# Tuning a Small Helical Binder Against a MinD/ParA Family Protein

## The site around Tyr153

Tyr153 gives this site its character: an aromatic ring with a polar hydroxyl, set on a helical surface among greasy neighbors. Around it on the target lie Phe149, Met150, Phe188, Ile191 and Phe195, with Lys157, Lys187 and Lys194 adding positive charge and Pro146 and Thr147 nearby. The target is a MinD/ParA family protein from Alphaproteobacteria, and the sequence shown may be only one domain of it.

Target sequence: MSSSIAIASGKGGVGKTTIAVNLSLTLRQMGSRVSLMDADFGLANAHILLGINPKKTIRDLLKNGLPLEDIIETGPLGLRFISGGNGLIDILNIEKNSKYQLIRALNPIQKNTDSLIVDIPAGASENSMTFASAVDKLIIVLVSEPTSFMDAYTFIKTAKLDHNIHNFSIVVNMTDNEKEAEKTFTKFRNIVNKFLDANLTFLGGVPRSKKVQNAIIKKLPIVLDKNAELERLAFQRISKKIIKAGENKNNGIRFFSKTNE

The binder is an 88-residue minibinder. In its starting form, helix 4 supplied most of the interface. The binder's Phe85 packed against target Phe149, Met150, Tyr153, Phe188, Ile191 and Val192, while its neighbor Glu81 hydrogen-bonded to Tyr153 and paired with Lys157. Glu14 on helix 1 formed a salt bridge with Lys194.

Starting binder sequence: SLEEDLKETVEKLEEIIKEPSEEKLDKVEEILEEAVERLEKEQDSEELRELYRFLRSAKRRYRRARREGKDARGIVQDSAERIAFYLA

Co-folded model of the target and the binder:
Amino acid sequence: MSSSIAIASGKGGVGKTTIAVNLSLTLRQMGSRVSLMDADFGLANAHILLGINPKKTIRDLLKNGLPLEDIIETGPLGLRFISGGNGLIDILNIEKNSKYQLIRALNPIQKNTDSLIVDIPAGASENSMTFASAVDKLIIVLVSEPTSFMDAYTFIKTAKLDHNIHNFSIVVNMTDNEKEAEKTFTKFRNIVNKFLDANLTFLGGVPRSKKVQNAIIKKLPIVLDKNAELERLAFQRISKKIIKAGENKNNGIRFFSKTNE
Amino acid sequence: SLEEDLKETVEKLEEIIKEPSEEKLDKVEEILEEAVERLEKEQDSEELRELYRFLRSAKRRYRRARREGKDARGIVQDSAERIAFYLA
């Protein structure tokens, strides 16, 4: 049974792409067949964190009709990676059907994918909402800062009121420990629920870590580092919880939907 | 304190959102003005300056919407949300 998971954030700078990469690799370590799509078209950085250099991208698929299998790259642990490519955002903004073409074009990976991870652009843009609406589960990455809270809330409000998305899974990044991450989540949920009837689930925290920063510089994801036990355990907890998180069942174009045919 | 004053502002705006009336809606501009004036005196961080600018804009938009007979309750909601997340 294939599932799709989007990684979103209200603003840039909260570590969304780091979470997407390391979650994907942790699911691989757990035995899931994982495909990671970098849909953060303005600042596509996932390939850098993975230490790979994609030659063909989603842009080539949409513009030139390149077959899907030609754009799939292999990353660490056999992770299947699909790059958005330079200039993809221009194509998606000009051609309204291009977003739906992209979603439909991924249908063939379903036979080889247990989990599709989609790293979507920060903020509540039309592109972000299109991808958030197309997945089974939606992860929101935030940090314990008022601007991160407000922008995450704006994303959730837009998703719920305009796109009928009701279930949101929360990762708190750059925390001192799991207890502080849970306090941050509880504070955020309590404020959200004063104004909006949304179902928020805590997935866990990711520690503030020099090792995570060094892993980015070295282009070797932290969950592959034997010496990064705290960080690996954090991603393991998050990965186990997302499997059980509530799903969204929006009408419309969805990844792996038969109606996309 | 500023925090206590902003909490009171949120509580007033939330009560208006929950059970609106024309009398309560007529008081919103004053509530926002008091918050704006309070923030004008204490802008020690970029976050406080952003909140000040937001609420000043919200007050002006609210006054205009009320004058024009338009539904202004969304501005009350947005103001309460913004203050609540600042206090978080």

None of these proteins was made or tested; every structure and every outcome here is computed. Each trial altered the best design so far, called the parent, and a variant became the new parent only if it scored above it.

## Helix 4 across the aromatic patch

Trial 1 combined three changes on helix 4: E81K, R82K and F85I. In the parent, Glu81 held Tyr153 and Lys157 and also touched Phe195, Arg82 made only slight contact with Met150, and Phe85 filled the greasy center of the site. The variant scored far below the parent, which stayed in place. The model settled on no reliable placement, so the new contacts cannot be read. Lysine at 81 would bring positive charge toward the target's Lys157, which may have hurt, but the three changes cannot be separated.

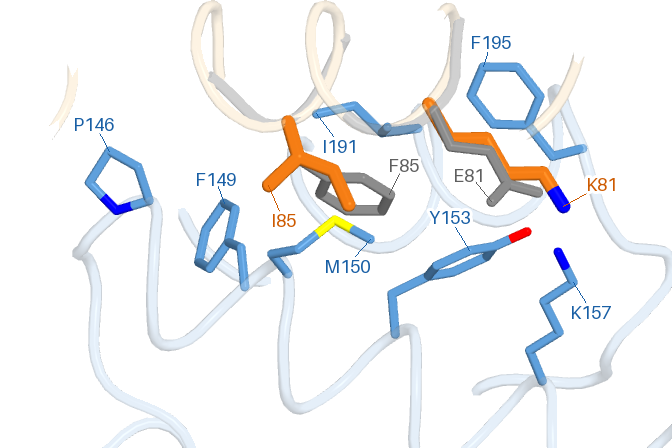
Trial 1: F85I and E81K laid onto the parent's pose, with old side chains gray, new ones orange, and target residues including Phe149, Met150, Tyr153 and Lys157 blue. Throughout, dashed lines are the polar contacts of just the one model drawn; some don't hold up in repeat predictions, and the text doesn't count them.

## The helix 3 edge and the chain end

Trial 2 made a single change, E47W, on helix 3. Glu47 had rested against the target's Pro146. The variant scored about level with the parent, so glutamate stayed. Trp47 sat against Thr147 instead of Pro146, and trading one neighbor for another probably left little net gain.

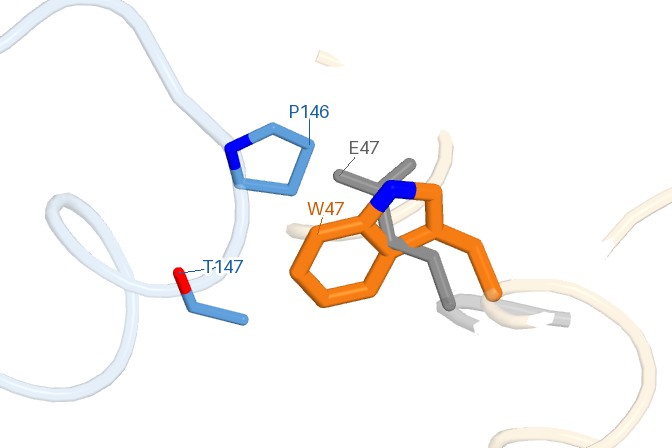
Trial 2: E47W beside the target's Pro146 and Thr147.

Trial 3 turned to the last residue of the binder with A88I. Ala88, in the loop after helix 4, had packed on the target's Phe149 and Lys187. This variant scored above the parent and replaced it, carrying Ile88 forward. The isoleucine kept both contacts and added Phe188 and Ile191. A larger nonpolar side chain likely covers more of this greasy surface.

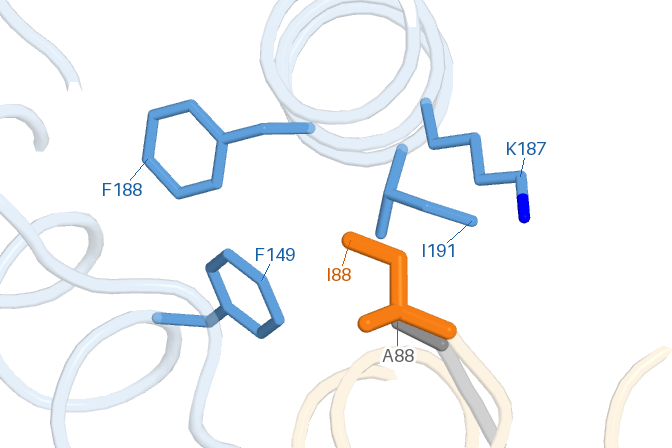
Trial 3: A88I near the target's Phe149, Lys187, Phe188 and Ile191.

## Around Met150 and Thr147

Trial 4 tested R82Y on helix 4, where Arg82 packed against the target's Met150. There was little to choose between variant and parent, and the arginine was retained. Tyr82 also packed on Met150. Nearby, Glu81 gained contact with Met150, while the binder's Ala80 and Ala84 lost theirs with Phe195. These small shifts may have offset one another.

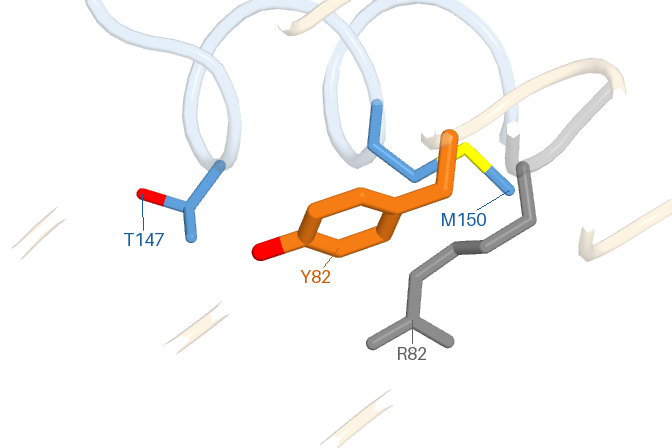
Trial 4: R82Y with the target's Thr147 and Met150.

Trial 5 was E50Q, on helix 3. Glu50 had no steady contact with the target. The score came out about even with the parent's, and Glu50 remained. Gln50 only grazed Thr147, so removing the charge here seems to have changed little.

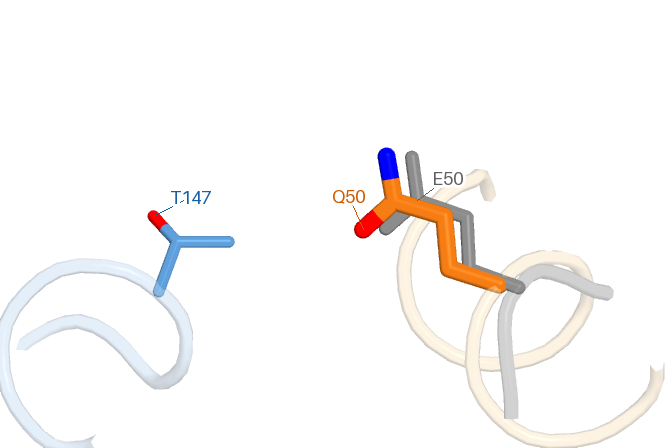
Trial 5: E50Q near the target's Thr147.

## Helices 1 and 4 together

Trial 6 joined E14D on helix 1 with E81L and R82A on helix 4. Glu14 had its salt bridge with Lys194, Glu81 its polar links to Tyr153 and Lys157 plus packing on Tyr153 and Phe195, and Arg82 its contact with Met150. The variant scored far above the parent, and all three changes were carried forward.

Asp14 kept the salt bridge to Lys194. Leu81 gave up the polar links but packed on Met150, Tyr153 and Phe195, while Ala82 made only slight contact with Met150. Elsewhere in the binder, Ile17 now reached Phe195, and Gln77 both packed there and hydrogen-bonded to Tyr153. Asp78 lost a salt bridge with Lys157, and Ala80 and Ala84 lost Phe195. A nonpolar residue at 81 plausibly suits these neighbors, but this trial alone cannot assign the credit.

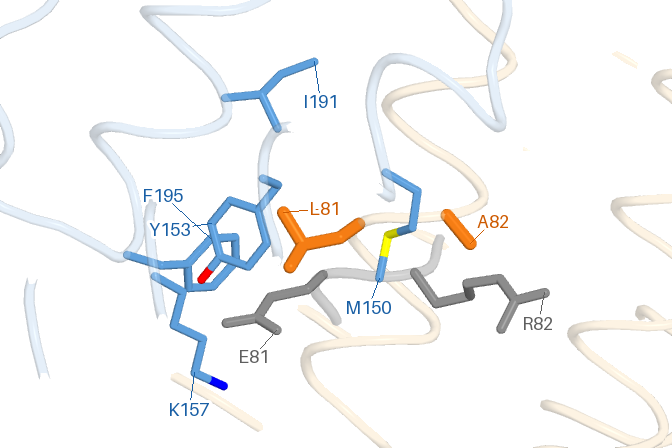
Trial 6: E81L and R82A among the target's Met150, Tyr153, Lys157, Ile191 and Phe195.

Trial 7 returned to E50Q, now in the new parent. Glu50 lightly touched the target's Thr147. This time the variant scored above the parent, and Gln50 was kept. Its contact was the same light touch as before, so the contacts do not explain the gain. The same change had been neutral in an earlier parent, a sign that its value depends on the surroundings.

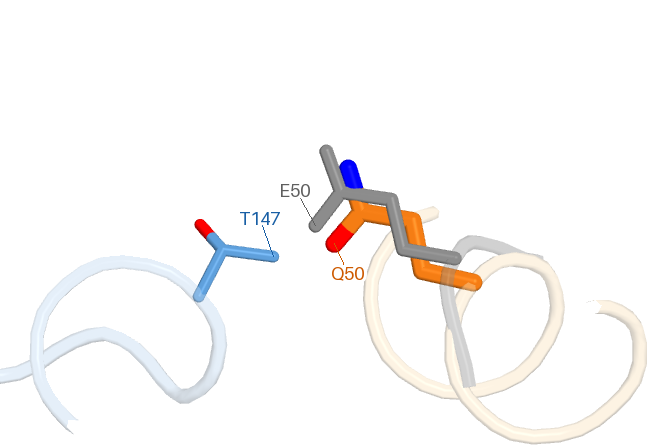
Trial 7: E50Q in the newer parent, near the target's Thr147.

Trial 8 brought together S21T, L81E and A82Y. Ser21, in a loop, had no steady target contact; Leu81 packed on Met150, Tyr153 and Phe195; Ala82 barely met Met150. The result was far below the parent, which was left unchanged. Thr21 still made no steady contact, and Tyr82 packed on Met150. Glu81 held the same three neighbors and hydrogen-bonded to Tyr153, but Ile17 lost Phe195 and Gln77 lost its own hydrogen bond to Tyr153. Charge at 81 among nonpolar neighbors is a possible cause, though not an isolated one.

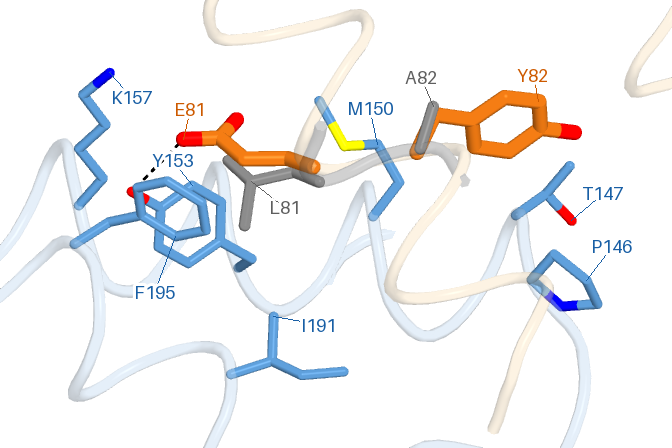
Trial 8: L81E and A82Y near the target's Thr147, Met150, Tyr153, Lys157 and Phe195.

Trial 9 changed three helix 4 residues: L81R, A84I and F85Y. Leu81 packed as before, Ala84 touched the target's Ile191, and Phe85 spanned Phe149, Met150, Tyr153, Phe188 and Ile191. The score fell far below the parent's, and none of the changes was kept. No dependable placement emerged. As with lysine in trial 1, arginine at 81 would carry positive charge toward Lys157, but its two companions may matter as much.

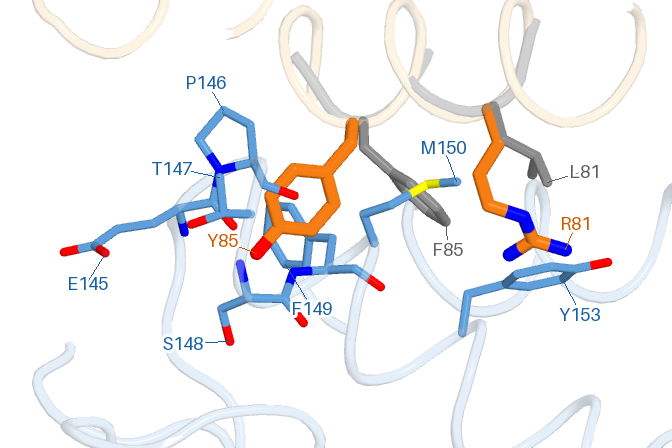
Trial 9: F85Y and L81R laid onto the parent's pose, with the target's Pro146, Phe149, Met150 and Tyr153 among the residues drawn.

Trial 10 paired I17T on helix 1 with L81I and Y86F on helix 4. Ile17 packed on the target's Phe195, Leu81 on Met150, Tyr153 and Phe195, and Tyr86 on Pro146. The parent held its place, with the variant far below it. Thr17 lost steady contact, Ile81 no longer packed on Met150, and Phe86 stayed on Pro146. Gln77 lost its hydrogen bond to Tyr153 and Ile88 lost Phe188, despite new contacts from Gln50, Phe54 and Asp78. The smaller, more polar threonine may have weakened the Phe195 contact, but the trial does not separate it from the other changes.

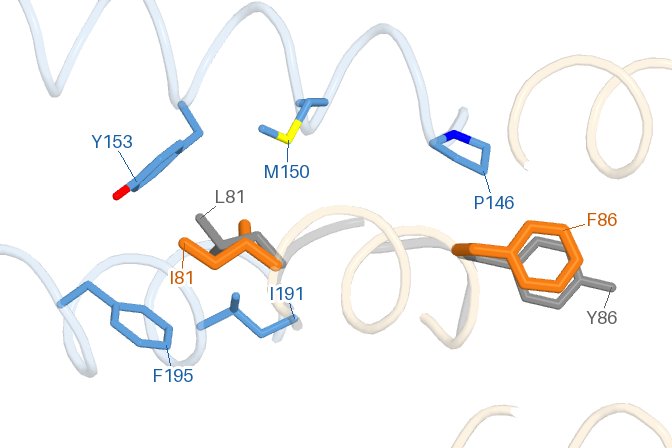
Trial 10: L81I and Y86F with the target's Pro146, Met150, Tyr153, Ile191 and Phe195.

Trial 11 made L81E alone, replacing the leucine that packed on Met150, Tyr153 and Phe195. It scored far below the parent, so Leu81 stayed. Glu81 recovered the hydrogen bond to Tyr153 and the salt bridge to Lys157, yet lost Met150, while Ile17 and Gln77 lost their contacts with Phe195 and Tyr153. In this parent, the polar links apparently did not repay the cost of placing charge in a greasy setting.

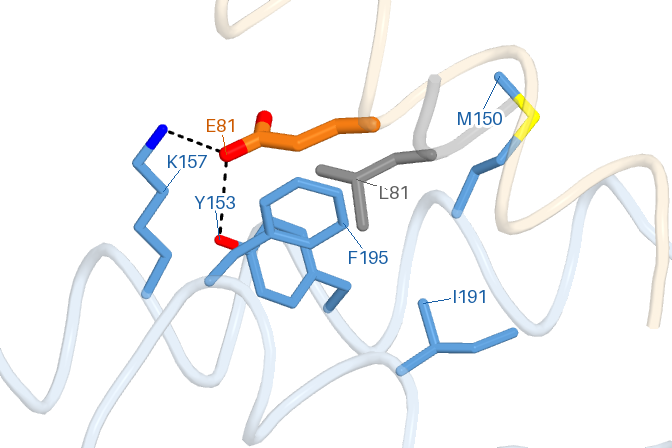
Trial 11: L81E among the target's Met150, Tyr153, Lys157, Ile191 and Phe195.

## The rim at Pro146

Trial 12 tested Y86F by itself. Tyr86 packed on the target's Pro146. The two designs scored about the same, and the tyrosine was retained. Phe86 kept the contact, so the hydroxyl appears to matter little. This also makes Y86F an unlikely source of the large drop in trial 10.

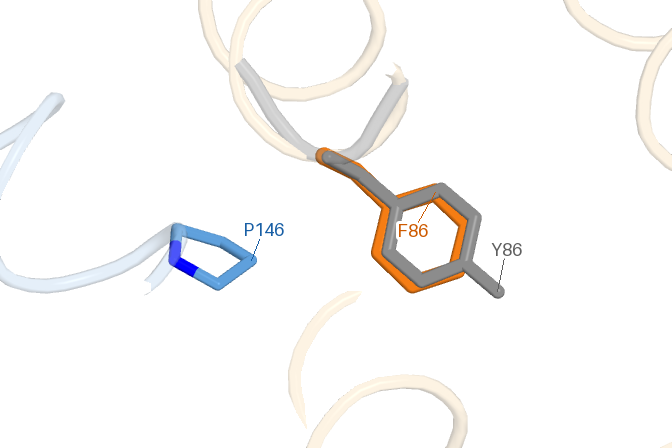
Trial 12: Y86F against the target's Pro146.

Trial 13 combined E47T, L81D and F85L. Glu47 touched Pro146, while Leu81 and Phe85 covered the greasy patch. Again the variant scored far below the parent, which was unchanged. With no trustworthy pose, the new contacts are unknown. Aspartate at 81 would put a charge beside Met150 and Phe195, a likely burden, but the blame remains shared.

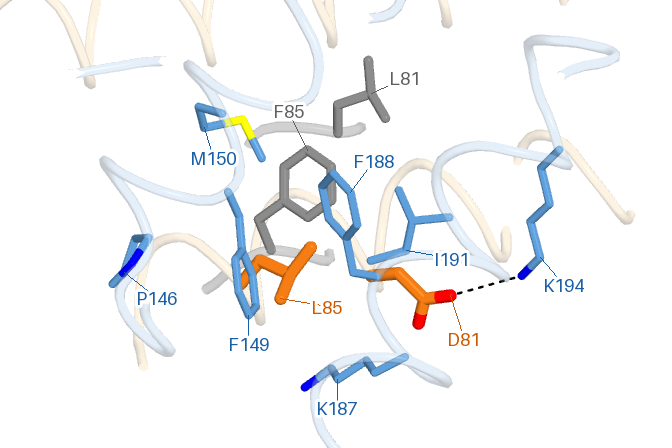
Trial 13: F85L and L81D near the target's Phe149, Met150, Phe188, Ile191 and Lys194.

Trial 14 joined L81E, Y86A and I88A. Leu81 and Tyr86 had their usual partners, and Ile88 packed on Phe149, Lys187, Phe188 and Ile191. The outcome was far below the parent, so all three residues stayed. The pose was too uncertain to interpret. Since L81E alone had already caused a large drop, this trial says little about the two alanines.

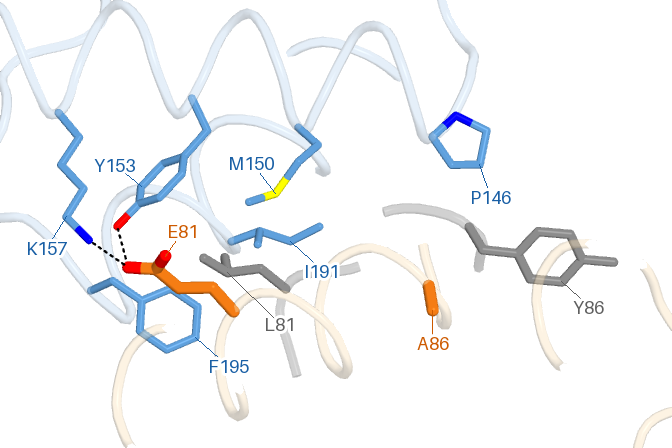
Trial 14: L81E and Y86A with the target's Pro146, Met150, Tyr153, Lys157 and Phe195.

## Position 85

Trial 15 replaced the phenylalanine alone, with F85M. Phe85 packed on Phe149, Met150, Tyr153, Phe188 and Ile191. The variant scored far below the parent, and Phe85 was kept. Met85 reached all five of the same residues; the only listed loss was Ile17's contact with Phe195. The contacts hardly account for so large a drop, though the missing aromatic ring may contribute.

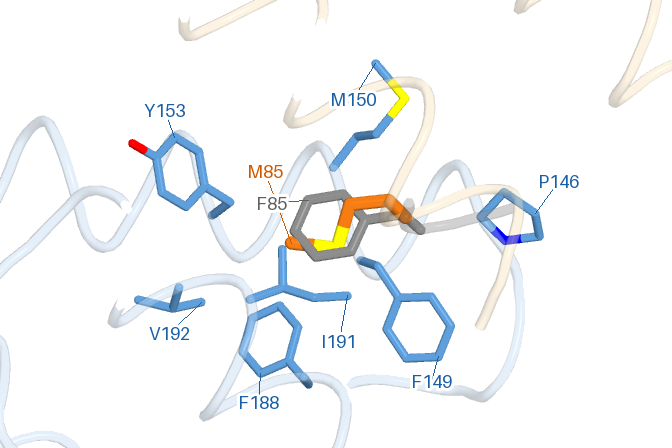
Trial 15: F85M among the target's Phe149, Met150, Tyr153, Phe188 and Ile191.

Trial 16 placed an acid at the same position with F85E, removing the ring that touched those five residues. This too scored far below the parent, which remained the best design. The model found no reliable pose. A negative charge facing so many nonpolar side chains probably fits poorly.

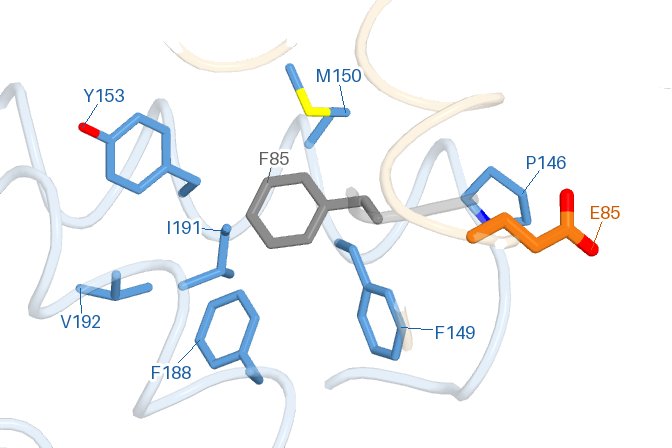
Trial 16: F85E near the target's Phe149, Met150, Tyr153, Phe188 and Ile191.

The overall best was therefore the design reached in trial 7, carrying E14D, E50Q, E81L, R82A and A88I. It scored far above the starting binder, and its modelled interface is confident.

Final binder sequence: SLEEDLKETVEKLDEIIKEPSEEKLDKVEEILEEAVERLEKEQDSEELRQLYRFLRSAKRRYRRARREGKDARGIVQDSALAIAFYLI

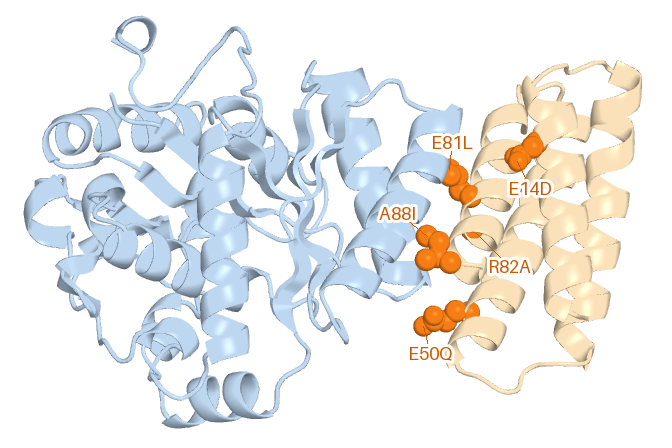
The whole final complex, with the target pale blue, the binder pale orange, and the side chains that differ from the start shown as orange spheres.

## What this target wants from a binder

The predictions favor a nonpolar helix 4 face against the target's Phe149, Met150, Tyr153, Ile191 and Phe195. Position 85 carries its center, and phenylalanine is the favored residue. Methionine and glutamate each did far worse alone; isoleucine, tyrosine and leucine failed only in combinations, so their own effects are less certain.

At position 81, the predictions favor leucine. Glutamate was far worse when tested alone in the later parent, despite its polar links to Tyr153 and Lys157. Lysine, arginine, aspartate and isoleucine appeared only in losing combinations. At position 88, isoleucine is favored over alanine, consistent with a need for nonpolar bulk near Phe188 and Ile191.

Around this core, an acid at 14 can pair with Lys194, Ile17 can cover Phe195, and Gln77 can hydrogen-bond to Tyr153. These roles are plausible, but no trial isolated them. Positions 47 and 86 look more tolerant: tryptophan at 47 and phenylalanine at 86 each changed little. Glutamine at 50 helped in one parent and was neutral in another.

The clearest thing to avoid is a charge at position 85, or at 81 once the surrounding greasy contacts are in place. The wider lesson is that, in these predictions, gaining a hydrogen bond or salt bridge did not make up for losing a well-matched nonpolar side chain.